# Nanobody substitutions against an Oncorhynchus UPAR/Ly6 domain-containing protein

Target, the UPAR/Ly6 domain-containing protein: VFVFCTGFLLFTVDCCGLRCNLCIGNGCRNTVETCRIDHDTCATVIFKYPLPISYFKRCMKMSAYMLLGSNKDIDAYCCTTNQCN

Starting nanobody (both chains are numbered sequentially): QVQLQESGGGLVQAGGSLRLSCAASGGTFSINYMAWFRQAPGKAREFAAGISLRSGSTDYEDSVKGRFTISRDNAKNTMYLQMNSLKPEDTAVYYCAALEMDIDDDGQPFYIEVYWGKGTQVTVSS

All structures and binding outcomes here are computed predictions, not assay measurements.

## Step 1: Y33W and P109V

Our calculations indicate that Y33W and P109V together favor complex formation. In CDR1, Trp33 keeps tyrosine's contacts with target Leu67, Ser70 and Asn71, including one hydrogen bond to Ser70, but drops the bond to that residue's backbone. In CDR3, Val109 still touches target Phe47 but gives up proline's contact with Ser54. A broader ring or a freer backbone could help, though neither substitution can be credited alone. Both enter the baseline.

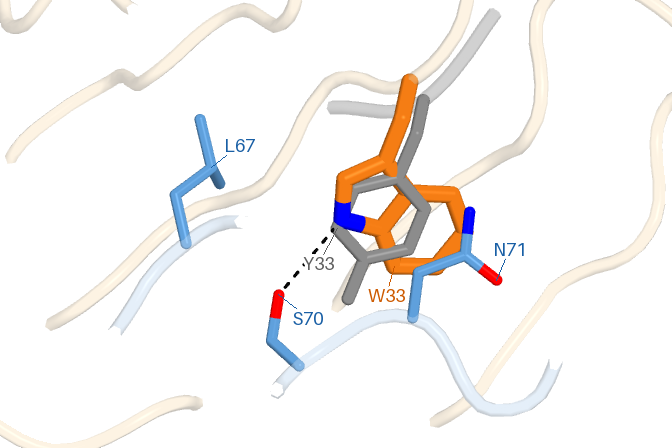
Y33W beside target Leu67, Ser70 and Asn71, with the old side chain gray, the new one orange and target residues blue. Each close-up shows one of several predicted models, with close polar atoms joined by dashes; the discussion ignores those that don't recur across predictions.

## Step 2: A97F and V109T

Per the model, A97F with V109T probably impairs recognition severely. In the baseline, CDR3 residues Ala97 and Val109 lie against target Leu67 and Phe47, respectively, but the variant cannot be placed reliably. Phenylalanine may crowd the target's helix, or threonine's hydroxyl may suit an aromatic neighbor poorly. Both are discarded.

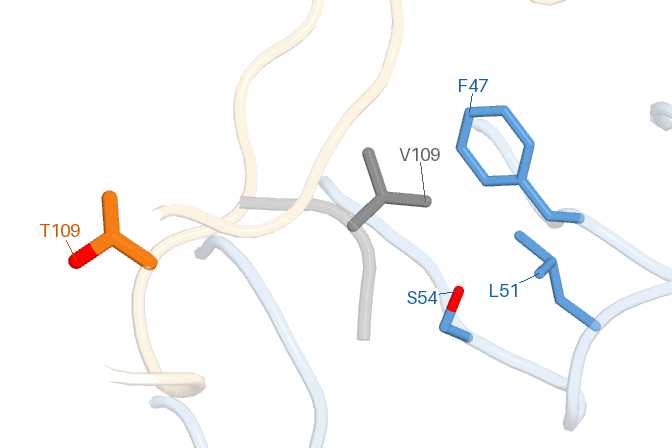
V109T overlaid on the earlier pose, near target Phe47, Leu51 and Ser54.

## Step 3: V114D

In our computational screen, V114D is predicted to strengthen binding. Val114 in CDR3 makes nonpolar contacts with target Ala64 and Leu67. Aspartate keeps the Ala64 contact and adds a salt bridge to Lys61, plus hydrogen bonds to Ser63 and the Ala64 backbone. A short carboxylate often suits the start of a helix, which may explain the gain. Asp114 is carried forward.

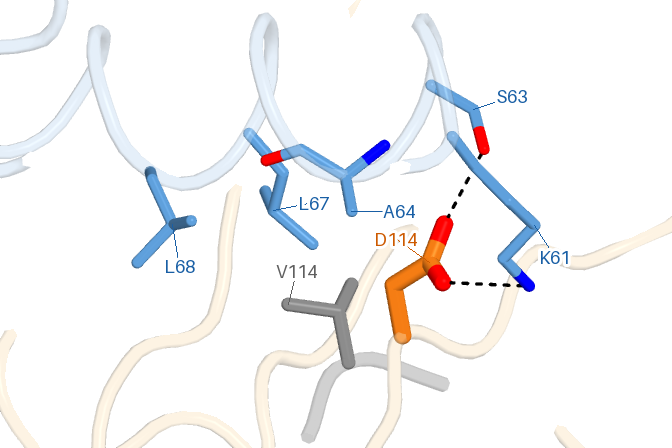
V114D near target Lys61, Ser63, Ala64, Leu67 and Leu68.

## Step 4: L99E and D114A

The L99E/D114A variant is predicted to bind about as strongly as the baseline. Glu99 in CDR3 retains leucine's contacts with target Leu67 and Leu68 and adds a hydrogen bond to Asn71. Ala114 loses aspartate's polar interactions and touches only Ala64. Meanwhile, binder Arg54 gains a salt bridge to target Asp73. These gains may offset the losses, but the effects cannot be separated. The baseline stays.

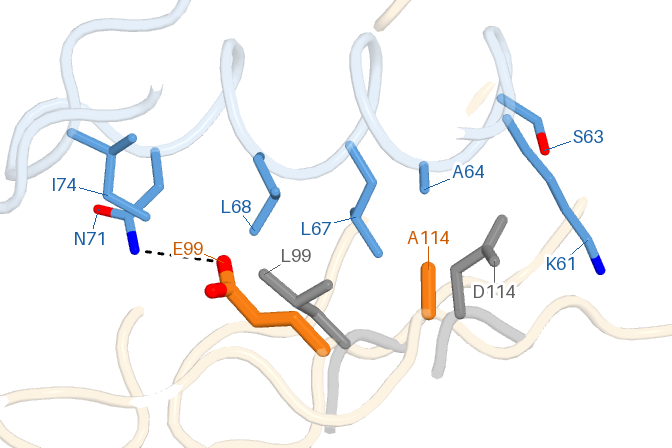
L99E and D114A, with target Lys61, Ser63, Ala64, Leu67, Leu68 and Asn71.

## Step 5: D114K

D114K makes predicted binding much weaker. The model finds no trustworthy arrangement of the complex. Replacing the acidic partner of target Lys61 with another lysine plausibly turns attraction into repulsion, and lysine cannot accept the hydrogen bonds that aspartate takes from the helix. Asp114 remains.

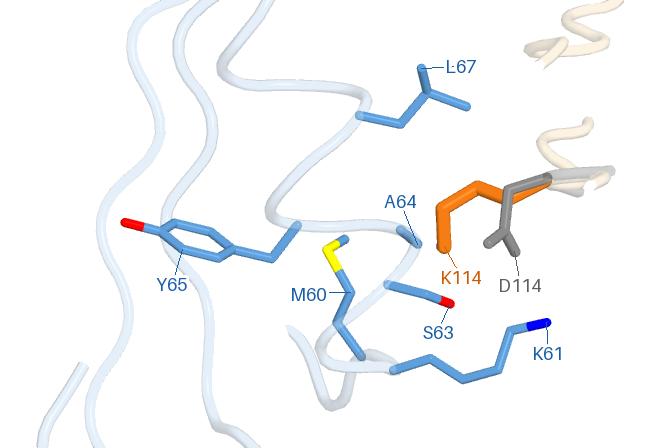
D114K superimposed on the earlier pose, near target Lys61, Ser63 and Ala64.

## Step 6: E113V

Our calculations indicate that E113V strongly disfavors complex formation. Glu113 in CDR3 forms a second salt bridge with target Lys61, and the valine variant has no dependable pose. Lost charge may contribute, as may the effect of a branched, nonpolar residue on the loop's shape. Glutamate is kept.

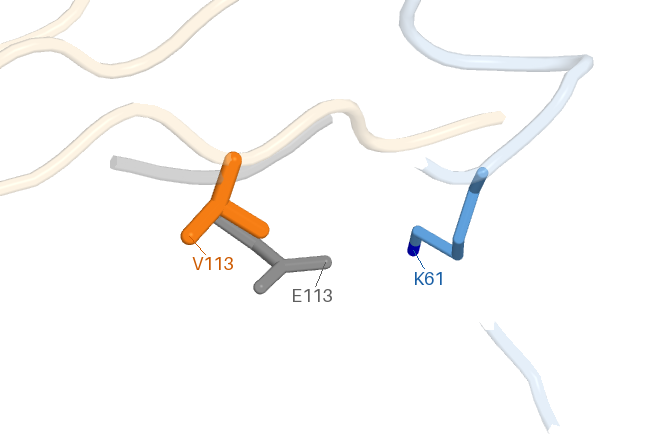
E113V placed on the earlier pose, beside target Lys61.

## Step 7: Y111D

Per the model, Y111D probably enhances recognition. Tyr111 in CDR3 rests on target Phe56, Met60 and Ala64, whereas aspartate makes no persistent contact. Its neighbors adjust: binder Val109 and Ile112 now reach Phe56, and Gln108 trades a hydrogen bond to the target's Asn26 backbone for contact with Ile24. Removing the ring may let the loop settle better against the target's strands. Asp111 joins the baseline.

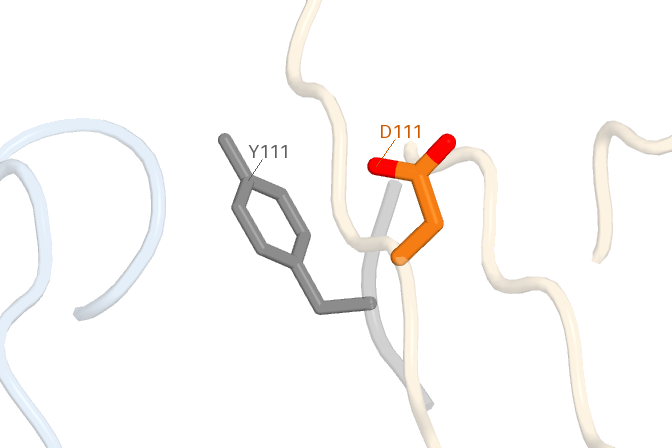
Y111D with the old binder overlaid on the new pose, where no target residue is close enough to draw.

## Step 8: A97V

In our computational screen, A97V is predicted to weaken binding. Valine touches target Leu67 just as alanine does. However, binder Trp33 loses its hydrogen bond to Ser70, and framework Phe37 loses contact with Met66 and Ser70. The extra bulk seems to displace the helix, and new CDR3 contacts, including a salt bridge from Asp111 to target Arg58, do not compensate. Ala97 stays.

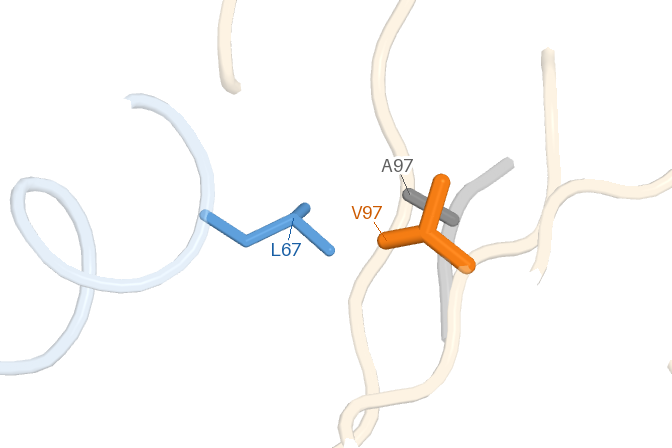
A97V next to target Leu67.

## Step 9: A35N

The A35N variant is predicted to bind less strongly. Ala35 in CDR1 only grazes target Leu67 and Ser70, while asparagine presses against Leu67 and hydrogen-bonds to Ser70. Binder Trp33, though, loses its hold on both residues and picks up Ile74. Asparagine apparently competes with a more useful neighbor, so the baseline keeps alanine.

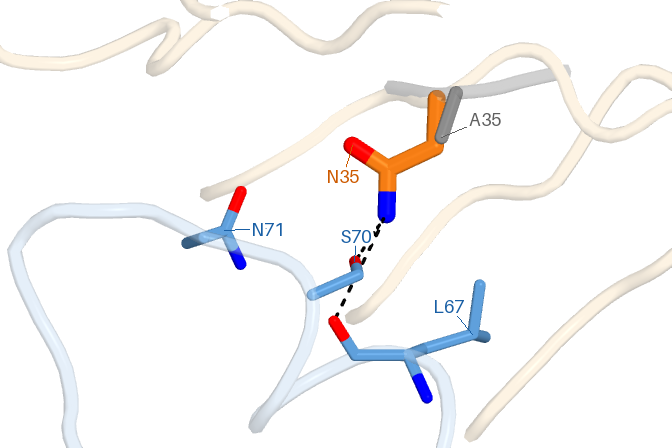
A35N near target Leu67, Ser70 and Asn71.

## Step 10: W33L

W33L makes binding weaker in the prediction. Leucine still reaches target Leu67 and Asn71, but tryptophan's packing and hydrogen bond with Ser70 disappear, as does binder Phe37's contact with that serine. This end of the helix seems to prefer a ring that can donate a hydrogen bond, which tyrosine and tryptophan both offer. Trp33 is retained.

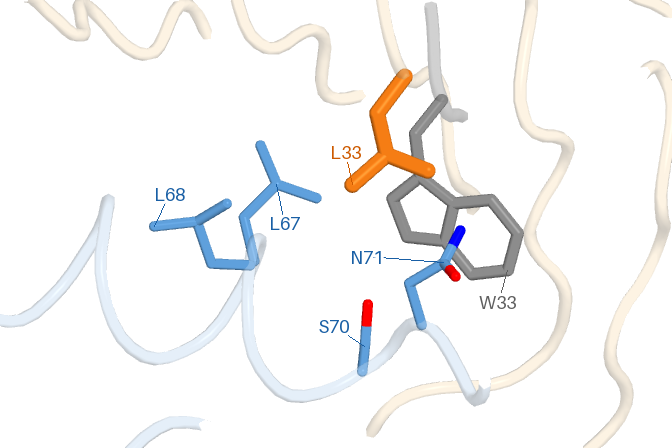
W33L alongside target Leu67, Leu68, Ser70 and Asn71.

## Step 11: D114H

Our calculations indicate that D114H disfavors complex formation. Histidine preserves the hydrogen bond to target Ser63 and the contact with Ala64, but loses the Lys61 salt bridge and the bond to the Ala64 backbone. Other CDR3 contacts shift as well. A bulkier, mostly neutral ring probably fits the start of the helix less well, and Asp114 stays.

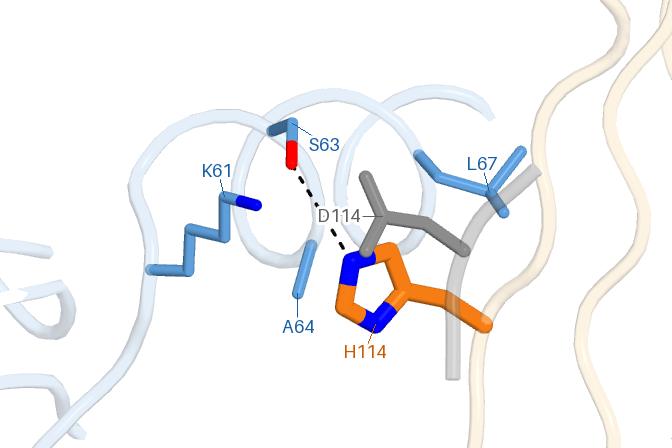
D114H near target Lys61, Ser63, Ala64 and Leu67.

## Step 12: R54G

Per the model, R54G probably improves recognition. Arg54 in CDR2 only brushes target Tyr49, and glycine has no lasting contact. In CDR3, Gln108 gains a hydrogen bond to the target's Tyr55 backbone, Phe110 meets Ile24 and Asp111 meets Arg58. Some contacts lapse, including Glu113's salt bridge, so that bridge alone is unlikely to explain step 6. The contacts give no clear reason for the improvement. Gly54 is carried forward.

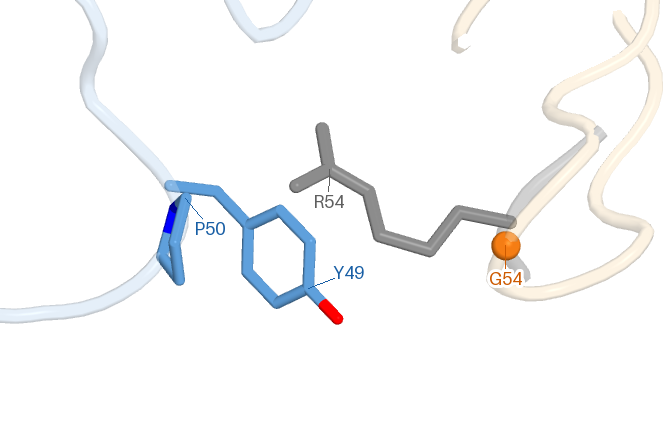
R54G near target Tyr49 and Pro50.

## Step 13: D114Q

In our computational screen, D114Q is predicted to reduce binding. Glutamine reproduces aspartate's packing and hydrogen bonds with target Ser63 and Ala64, but cannot form the Lys61 salt bridge. That suggests charge helps, although alanine's tolerance in step 4 hints that side-chain length matters too. The baseline keeps Asp114.

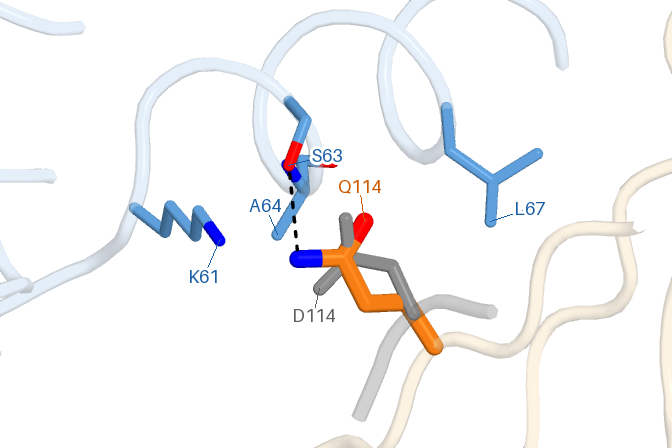
D114Q with target Lys61, Ser63, Ala64 and Leu67.

## Step 14: L99I

The L99I variant is predicted to bind more weakly. Isoleucine keeps leucine's contacts with target Leu67 and Leu68 and adds Ala64, while binder Ile112 exchanges target Met60 for Phe56. These contacts do not explain the decline, though branching nearer the backbone could strain CDR3. Leu99 remains.

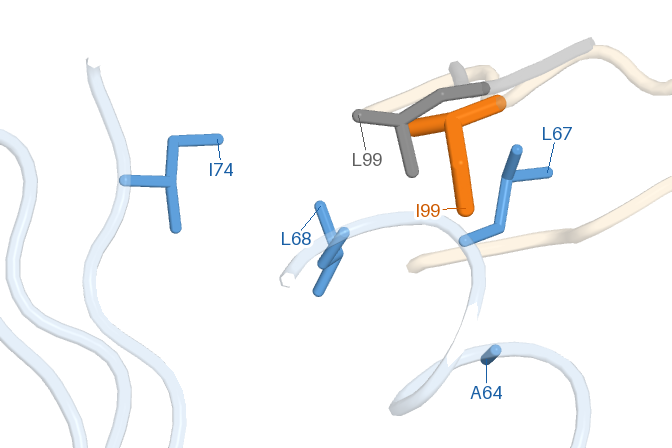
L99I among target Ala64, Leu67, Leu68 and Ile74.

## Step 15: F110I

F110I makes predicted binding stronger. Like phenylalanine, isoleucine at this CDR3 position touches target Ile24 and hydrogen-bonds to Arg58 through its backbone. Elsewhere, binder Ile112 leaves target Ala64 and Leu68 for Phe56, Glu113 regains its salt bridge, and binder Ser55 reaches target Tyr49. A compact residue that favors extended backbones may seat the loop better along the strands. Ile110 enters the baseline.

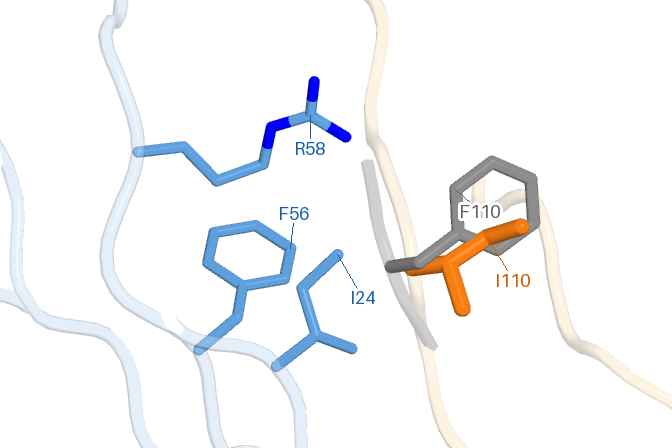
F110I beside target Ile24, Phe56 and Arg58.

## Step 16: L99E

Our calculations indicate that L99E on its own disfavors complex formation. As in step 4, glutamate keeps the contacts with target Leu67 and Leu68 and bonds to Asn71. Binder Gln108 and Val109, however, lose their interactions with target Ser54. Placing a charge against two leucines may cost more than the hydrogen bond returns, a cost perhaps masked earlier by the accompanying substitution or the different baseline. Leu99 is kept.

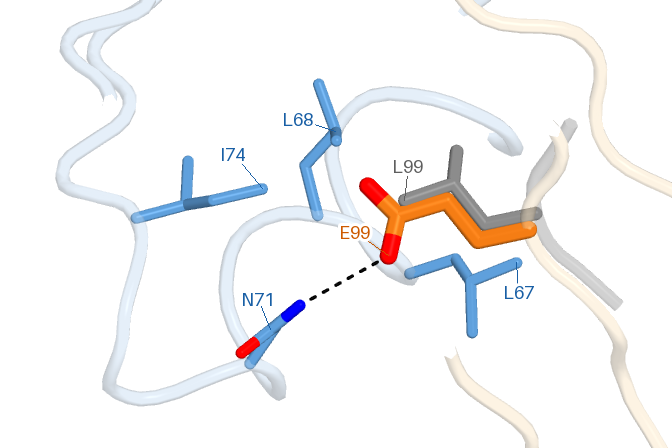
L99E near target Leu67, Leu68, Asn71 and Ile74.

## Step 17: I110W

Per the model, I110W probably impairs recognition. Tryptophan maintains the contact with target Ile24 and the backbone bond to Arg58. Despite gains elsewhere in CDR3, binder Ile112 loses target Phe47 and binder Ser55 loses Tyr49. Since isoleucine also outperforms phenylalanine, large rings here seem to disturb the surrounding fit. Ile110 stays.

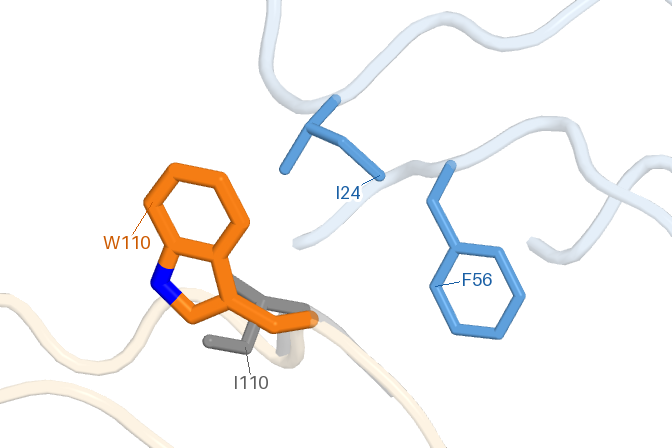
I110W next to target Ile24 and Phe56.

## The final design

The best design is the baseline from step 15, carrying Y33W, R54G, P109V, F110I, Y111D and V114D. It is predicted to bind far better than the starting nanobody, with a confidently modelled interface.

Final sequence: QVQLQESGGGLVQAGGSLRLSCAASGGTFSINWMAWFRQAPGKAREFAAGISLGSGSTDYEDSVKGRFTISRDNAKNTMYLQMNSLKPEDTAVYYCAALEMDIDDDGQVIDIEDYWGKGTQVTVSS

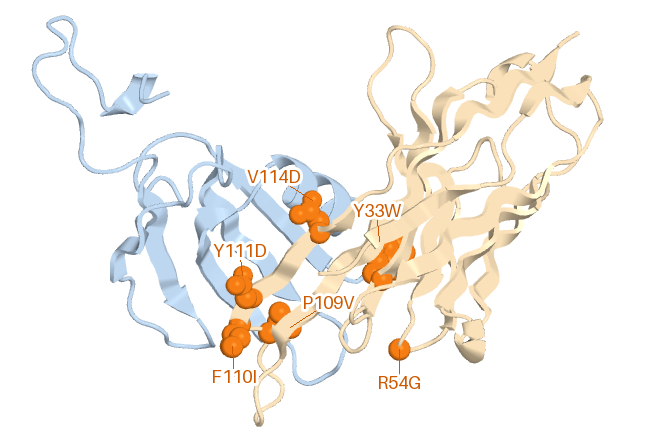
The final complex, with the target pale blue, the binder pale orange and side chains that differ from the start as orange spheres.

## What the predictions favor for this target

The target's helix, from Ser63 to Ser70, calls for a close, mostly nonpolar fit. Binder Trp33, Phe37, Phe47, Ala97, Leu99 and Trp116 supply it. The predictions favor a hydrogen-bonding aromatic at 33, leucine at 99, and alanines at 35 and 97, where larger residues appear to disrupt their neighbors' contacts.

Along the target's strands, binder Met101, Val109, Ile110 and Ile112 cover Ile24, Phe47, Phe56 and Met60, while Gln108 and the CDR3 backbone add hydrogen bonds. Isoleucine is preferred to a ring at 110. In CDR2, glycine is preferred to arginine at 54, for no clear reason.

The target's basic residues suit acidic partners. In the final model, binder Asp111 pairs with Arg58, and Glu113 and Asp114 pair with Lys61, with Asp114 also bonding to the start of the helix. The predictions argue most strongly against lysine at 114, valine at 113 and the A97F/V109T pair. They also warn against chasing an extra hydrogen bond, as with Asn35 or Glu99, at the expense of the surrounding fit.